The starting design is a 112-residue nanobody set against the protein component of ribonuclease P from Gammaproteobacteria. Its three CDR loops and part of its framework cover a site made of helix, strands and loops. The structures and binding effects described here are computed predictions, not experimental measurements.

Target: MERPVPGQGYGFPRSHRLASPVEFRFVFEDACRSSDSWLTVLARPNSLAHPRLGLALSRKQIRKAVDRNRIKRLVRESFRLRQAQLGTIDYVVMARTPATSVNSAVLLRALEKHWLILTRRCSGSSSP

Starting design: EVQLVESGGGLVQAGGSLRLSCVASGINADLYYMAWYRQPPGNERDWVATILDEETYYADSVKGRFTVSRDNAKNTLYLQMNSLEPEDTATYYCWDIDDNIWGQGTLVTVSS

Co-folded model of the target and the binder:
Amino acid sequence: MERPVPGQGYGFPRSHRLASPVEFRFVFEDACRSSDSWLTVLARPNSLAHPRLGLALSRKQIRKAVDRNRIKRLVRESFRLRQAQLGTIDYVVMARTPATSVNSAVLLRALEKHWLILTRRCSGSSSP
Amino acid sequence: EVQLVESGGGLVQAGGSLRLSCVASGINADLYYMAWYRQPPGNERDWVATILDEETYYADSVKGRFTVSRDNAKNTLYLQMNSLEPEDTATYYCWDIDDNIWGQGTLVTVSS
Repeated sequence: MERPVPGQGYGFPRSHRLASPVEFRFVFEDACRSSDSWLTVLARPNSLAHPRLGLALSRKQIRKAVDRNRIKRLVRESFRLRQAQLGTIDYVVMARTPATSVNSAVLLRALEKHWLILTRRCSGSSSP
Repeated sequence: EVQLVESGGGLVQAGGSLRLSCVASGINADLYYMAWYRQPPGNERDWVATILDEETYYADSVKGRFTVSRDNAKNTLYLQMNSLEPEDTATYYCWDIDDNIWGQGTLVTVSS
């Protein structure tokens, strides 16, 4: 019987994160945008071999930490599962207040649509 | 519905300063995810600055000269522009990132 492999978690490594001001600025300089009632996502092609994800959830719009943490977890999970299809693109995800009251399945489907739109829009053209 | 109105543009000499205002109005208007863009005559809109909640970001061409600030009590976003150069001549727009709403713009002309 084979033992489980230690460290086989699917974390969100630092290399796949946008955390510094310089990294967020990179996206803002020339971003594609996709938005609905729950989420706004900005994206910009990078020069790396993998996508990166940044989260920008307002504490004023989404007041409860539990709500922010739920949304962050769903976004990170969706990103991790889709990395092979996300291209070499940096993404910044923002959430609007209605995202706190929508069920997780709906929010995940919305994310899937945003990923699809942005990978198409950003991979072959300059941003608007 | 959110509406954005910029003001404070005008003619100014190189080296001068100007403060632009962007007033947000309407139901659920807020200024937590906002940006400033500018469109030089005959050119595309260029990114100037972004504010996400309490964090601010600037294009290299304006860093150190321009400052974004927000007055929540007046529901107004500001762009303080110092050490203006003729290359800063443009129509300046504020943008509500979440709602994809743009203001009508305010013209800034910097003469030498």

Numbering runs sequentially along each chain, without an antibody scheme. Binder Trp47, Thr50, Leu52 and Tyr57 gather around Phe28 on a target helix. Binder Asp30, Tyr32, Tyr33, Asp53 and Glu54 meet the target loop running from Ser58 to Gln61. CDR3 makes backbone hydrogen bonds to target Arg33 and Ser35, and its Asp99 forms a salt bridge with target Arg96.

## Trial 1: Position 32

Tyr32 to Asp, when placed in the starting design, shifts predicted binding unfavorably. The CDR1 tyrosine rests against target Lys60 and Gln61, whereas the variant has no reliable pose. An acid might seem a good partner for lysine, but the ring's broad surface is probably worth more.

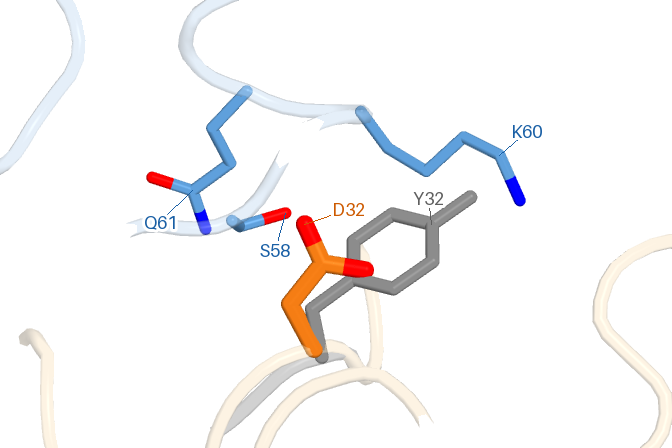
Tyr32 to Asp, overlaid on the earlier pose, with the old side chain gray, the new one orange, and target Ser58, Lys60 and Gln61 blue. Each close-up shows one of several predicted models, with close polar atoms joined by dashes; some don't hold up in repeat predictions, and the text doesn't count them.

## Trial 2: Position 50

With Thr50 to His in place, modelled binding is weaker than for the starting design. The CDR2 threonine touches target Phe28. Where histidine would sit is uncertain, but its rigid, polar ring may suit this hydrophobic spot poorly.

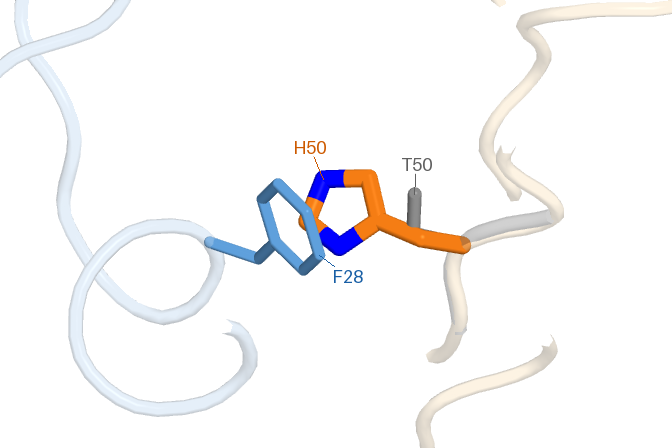
Thr50 to His beside target Phe28, overlaid on the earlier pose.

## Trial 3: Positions 50 and 53

Thr50 to Gln with Asp53 to Tyr is a predicted loss for binding. The original residues lie against target Phe28 and Ser58, respectively. The variant cannot be placed confidently, and either the longer polar chain or the bulky ring could be responsible.

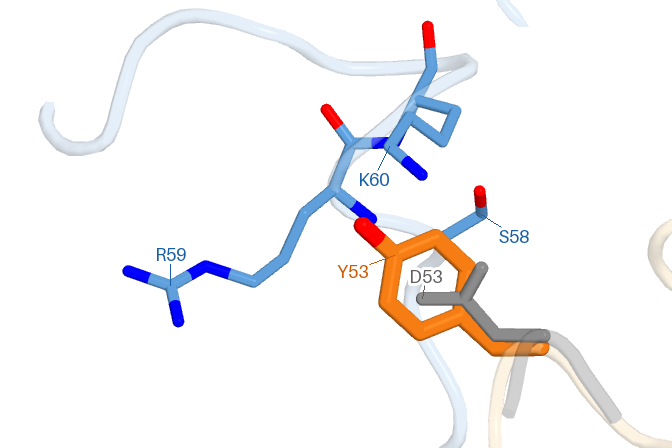
Asp53 to Tyr near target Ser58, Arg59 and Lys60, overlaid on the earlier pose.

## Trial 4: Position 30

On swapping Asp30 to Ser, affinity is expected to increase. The CDR1 aspartate hydrogen-bonds to target Gln61, while serine makes no lasting contact, so the contacts do not explain the gain. This variant becomes the current lead.

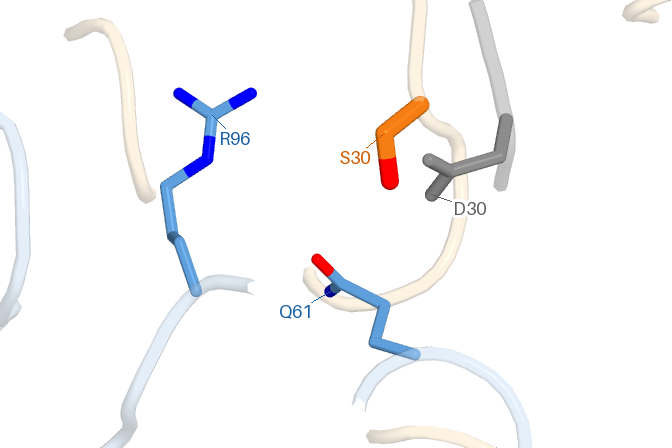
Asp30 to Ser, with target Gln61 and Arg96.

## Trial 5: Position 53

When Asp53 to Gln is introduced into the current lead, predicted binding is greatly weakened. In the lead, the aspartate hydrogen-bonds to target Ser58 and the backbone of Arg59. The variant's pose is uncertain, but a longer, neutral side chain probably cannot reproduce that close fit to a basic loop.

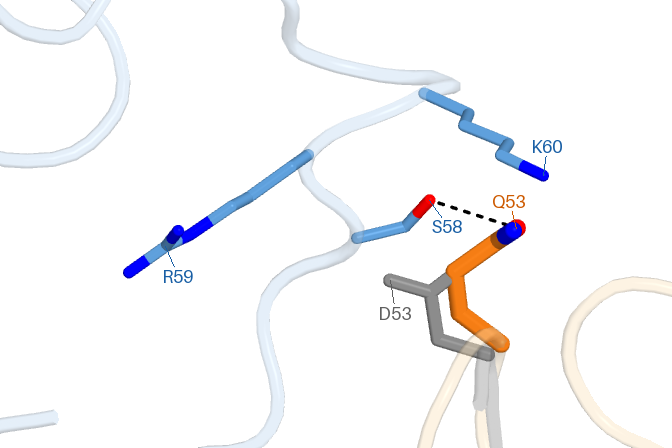
Asp53 to Gln, with target Ser58, Arg59 and Lys60.

## Trial 6: Position 97

Calculations indicate that Ile97 to His strongly disfavors complex formation. This CDR3 isoleucine leans on target Leu42 while its backbone bonds to target Arg33. No dependable pose emerges with histidine, whose polar ring is likely a poor substitute against leucine.

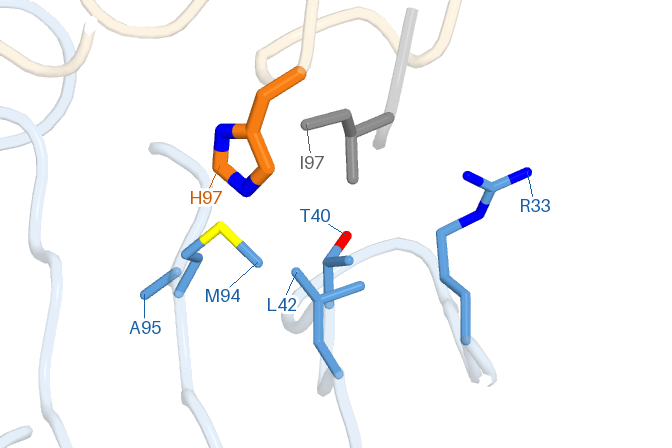
Ile97 to His among target Arg33, Thr40, Leu42 and Met94.

## Trial 7: Positions 50 and 54

Thr50 to Tyr and Glu54 to Asp, placed together in the current lead, shift computed binding very unfavorably. The lead uses these positions to touch target Phe28 and form a salt bridge with target Lys60. Tyrosine may crowd the helix, or the shorter acid may reach less well; the variant gives no trustworthy pose to settle the matter.

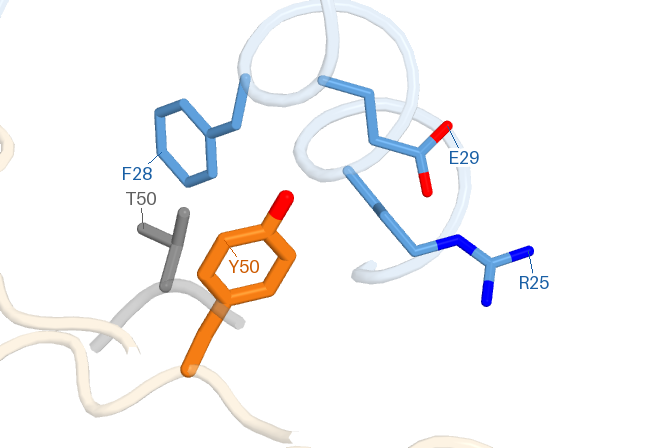
Thr50 to Tyr, with target Arg25, Phe28 and Glu29.

## Trial 8: Positions 32, 57 and 58

With Tyr32 to Asn, Tyr57 to Glu and Tyr58 to Trp in place, predicted binding is much weaker than for the current lead. Binder Tyr32 contacts target Lys60 and Gln61, Tyr57 covers target Pro21, Phe24 and Phe28, and Tyr58 only grazes target Arg25. The new contacts are uncertain. Removing two packing rings and bringing a charge to a hydrophobic patch could both contribute.

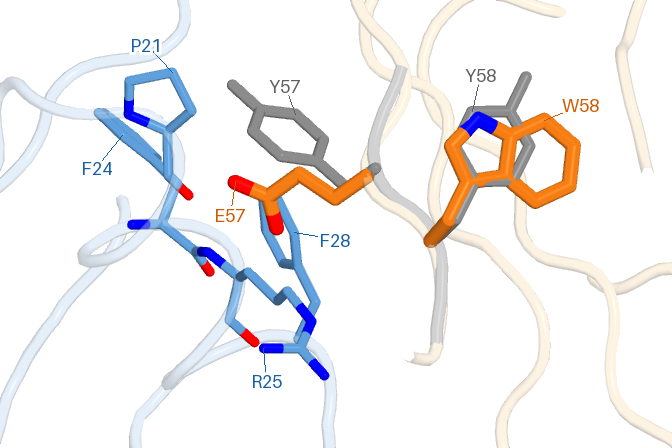
Tyr57 to Glu and Tyr58 to Trp, overlaid on the earlier pose near target Pro21, Phe24, Arg25 and Phe28.

## Trial 9: Positions 32, 97 and 98

Combining Tyr32 to Lys, Ile97 to Val and Asp98 to Val is a large loss for modelled binding. The variant has no clear placement, and each swap has a plausible cost. Lysine brings like charge toward target Lys60, Val97 offers target Leu42 less surface, and Val98 cannot make aspartate's side-chain hydrogen bond to target Thr40.

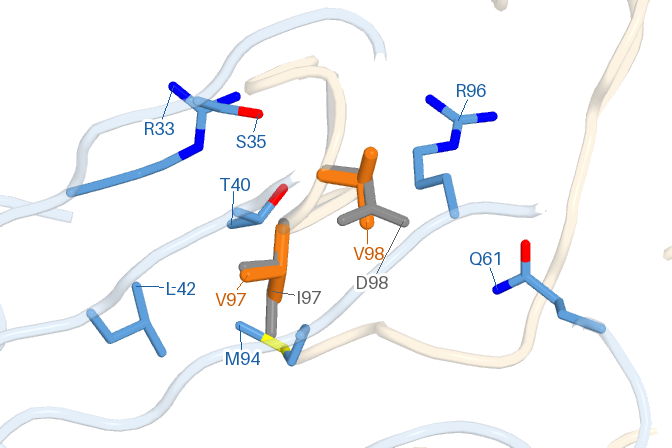
Ile97 to Val and Asp98 to Val, overlaid on the earlier pose near target Arg33, Thr40, Leu42 and Arg96.

## Trial 10: Positions 54 and 58

On swapping Glu54 to Asp and Tyr58 to Arg, affinity is predicted to increase. The shorter acid keeps the salt bridge to target Lys60, and position 58 goes from brushing target Arg25 to making a backbone hydrogen bond with it. Elsewhere, binder Tyr33 loses a hydrogen bond to the backbone of target Ala95.

Both swaps enter the current lead, though their contributions cannot be separated here. That Asp54 is accommodated suggests Tyr50 was the larger problem in trial 7.

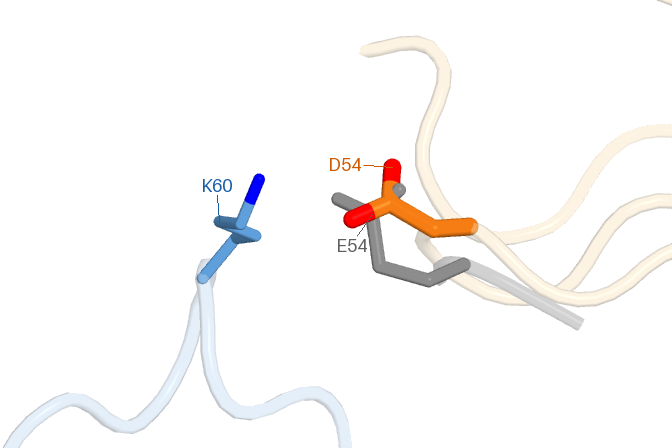
Glu54 to Asp beside target Lys60.

## Trial 11: Position 100

When Asn100 to Trp is introduced into the current lead, computed binding is sharply weakened. The CDR3 asparagine lies against target Arg33. Tryptophan can stack well on arginine, but here it yields no reliable pose, perhaps because the indole is too large for the space.

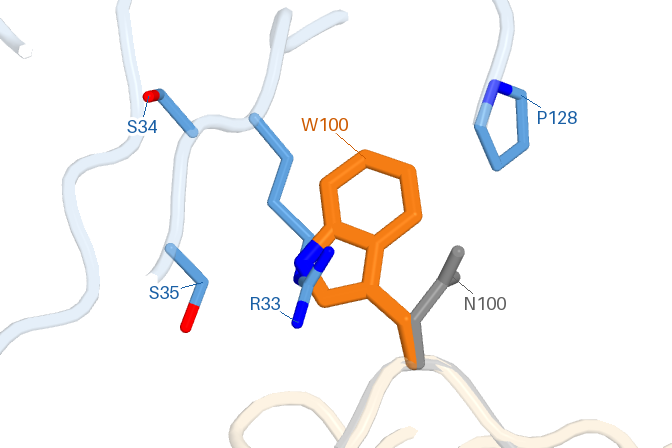
Asn100 to Trp, overlaid on the earlier pose near target Arg33, Ser34 and Ser35.

## Trial 12: Position 98

Calculations indicate that Asp98 to Pro favors complex formation. Proline gives up hydrogen bonds to target Thr40 and Gln61, yet keeps the backbone bonds to target Arg33 and Ser35 and the packing against Arg96. Its ring may hold CDR3 in a suitable shape, or spare the cost of stripping water from an acid. Pro98 is carried forward.

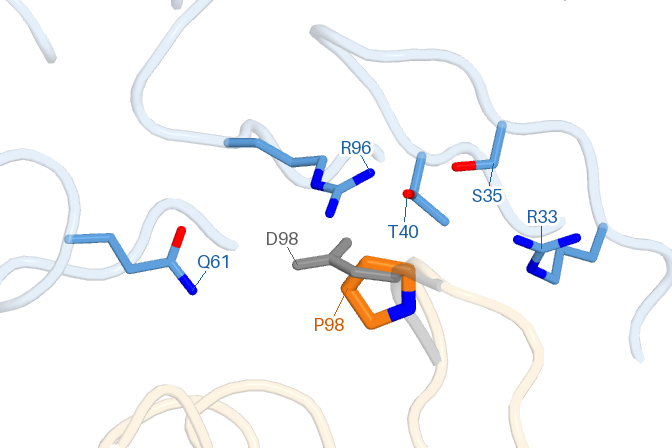
Asp98 to Pro, with target Arg33, Ser35, Thr40, Gln61 and Arg96.

## Trial 13: Positions 30, 50 and 57

Ser30 to Thr, Thr50 to Leu and Tyr57 to Phe, placed in the current lead, shift predicted binding favorably. Position 30 still only skims target Gln61. Leu50 reaches target Pro21 as well as Phe28, while Phe57 keeps target Pro21 but leaves Phe24 and Phe28. Binder Leu52 picks up target Phe24, and binder Pro98 loses its backbone bond to target Arg33.

The hydrophobic cluster appears to repack around the helix, with leucine perhaps fitting where the more polar histidine, glutamine and tyrosine did not. No swap is tested alone, and all three join the current lead.

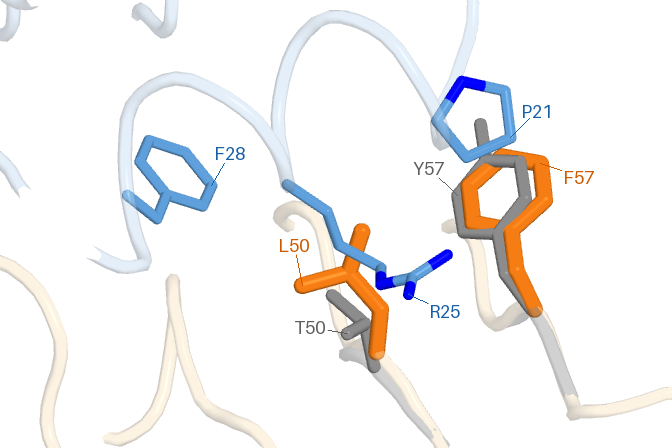
Thr50 to Leu and Tyr57 to Phe near target Pro21, Arg25 and Phe28, with the old binder overlaid on the new pose.

## Trial 14: Positions 53, 54 and 100

With Asp53 to Asn, Asp54 to Ala and Asn100 to Asp in place, modelled binding is far weaker than for the current lead. The two CDR2 acids supply hydrogen bonds to target Ser58 and Arg59 and the salt bridge to target Lys60. Neutralizing both is a likely cost, although the pose is unresolved and the swap beside target Arg33 may also matter.

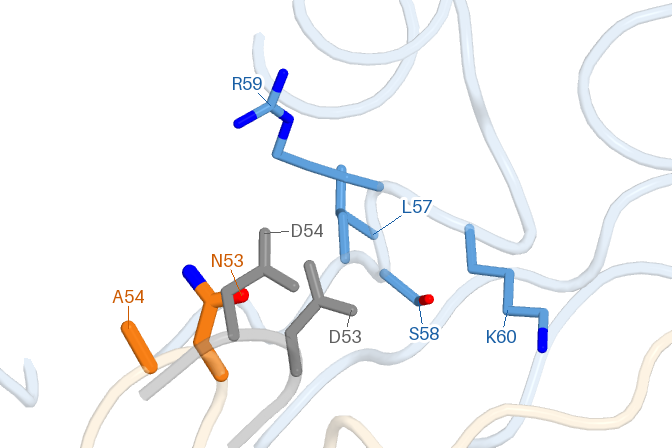
Asp53 to Asn and Asp54 to Ala, with target Leu57, Ser58, Arg59 and Lys60.

## Trial 15: Positions 52 and 97

Leu52 to Tyr with Ile97 to Met is a heavy predicted loss for binding. In the current lead both residues press against target Phe28, and Leu52 also meets target Phe24. The variant cannot be positioned with confidence. A bulkier ring or a longer, more flexible chain could disturb this cluster.

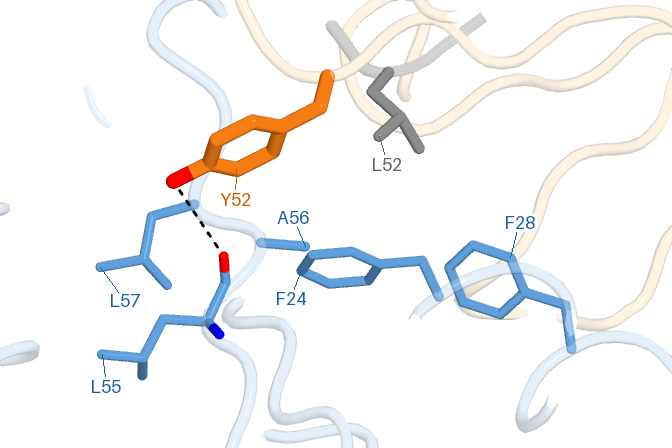
Leu52 to Tyr among target Phe24, Phe28, Leu55, Ala56 and Leu57.

## Trial 16: Position 54

On swapping Asp54 to Glu, affinity is expected to stay about the same. Glutamate keeps the salt bridge to target Lys60, packs against it, and adds a bridge to target Arg59. The longer chain's flexibility may offset those extra contacts, and the current lead keeps Asp54. The tie hints that Arg58 mattered more in trial 10, though the surrounding design has since changed.

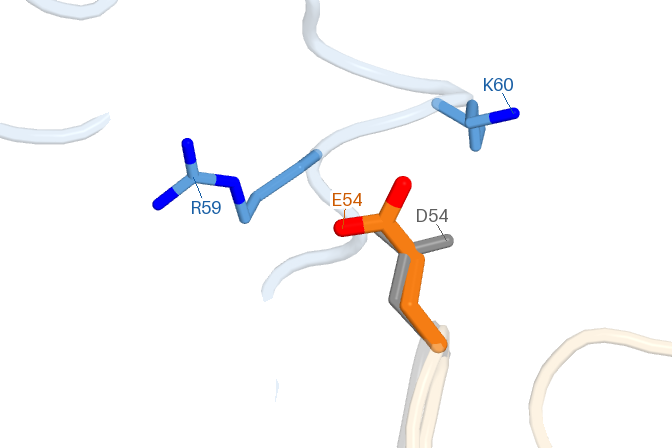
Asp54 to Glu, with target Arg59 and Lys60.

## The resulting design

The best design is the one from trial 13, with a confidently modelled interface and far better predicted binding than the start. It carries Asp30 to Thr, Thr50 to Leu, Glu54 to Asp, Tyr57 to Phe, Tyr58 to Arg and Asp98 to Pro.

Final design: EVQLVESGGGLVQAGGSLRLSCVASGINATLYYMAWYRQPPGNERDWVALILDDETFRADSVKGRFTVSRDNAKNTLYLQMNSLEPEDTATYYCWDIPDNIWGQGTLVTVSS

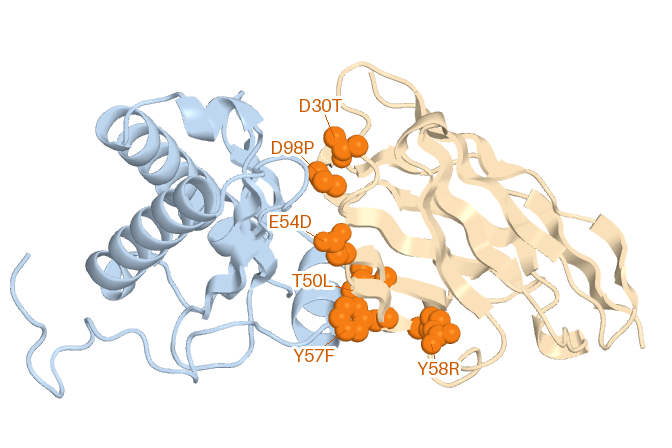
The final complex, with the target pale blue, the binder pale orange, and side chains that differ from the start as orange spheres.

## What this target wants

At the target's Pro21, Phe24 and Phe28, the predictions favor a fitted hydrophobic surface, supplied by binder Leu50, Leu52, Phe57, Trp95 and Ile97. Along the target loop from Ser58 to Gln61, they favor binder Tyr32 and Tyr33 for packing, aspartate at 53 for hydrogen bonds, and either acid at 54 for pairing with target Lys60.

In CDR3, the favored arrangement has Ile97 bonding through its backbone to target Arg33, Pro98 against target Met94, and Asp99 paired with target Arg96. A small hydroxyl residue at binder position 30 and arginine at 58 suit the edges. Binder Tyr33, Trp95 and Asp99 are never varied, so their roles rest on contacts alone.

The predictions argue against histidine at binder positions 50 or 97, aspartate at 32, glutamine at 53 and tryptophan at 100. Combined swaps also suggest avoiding tyrosine at 50 or 52, a charge at 57, and the removal of both acids facing the target's basic loop.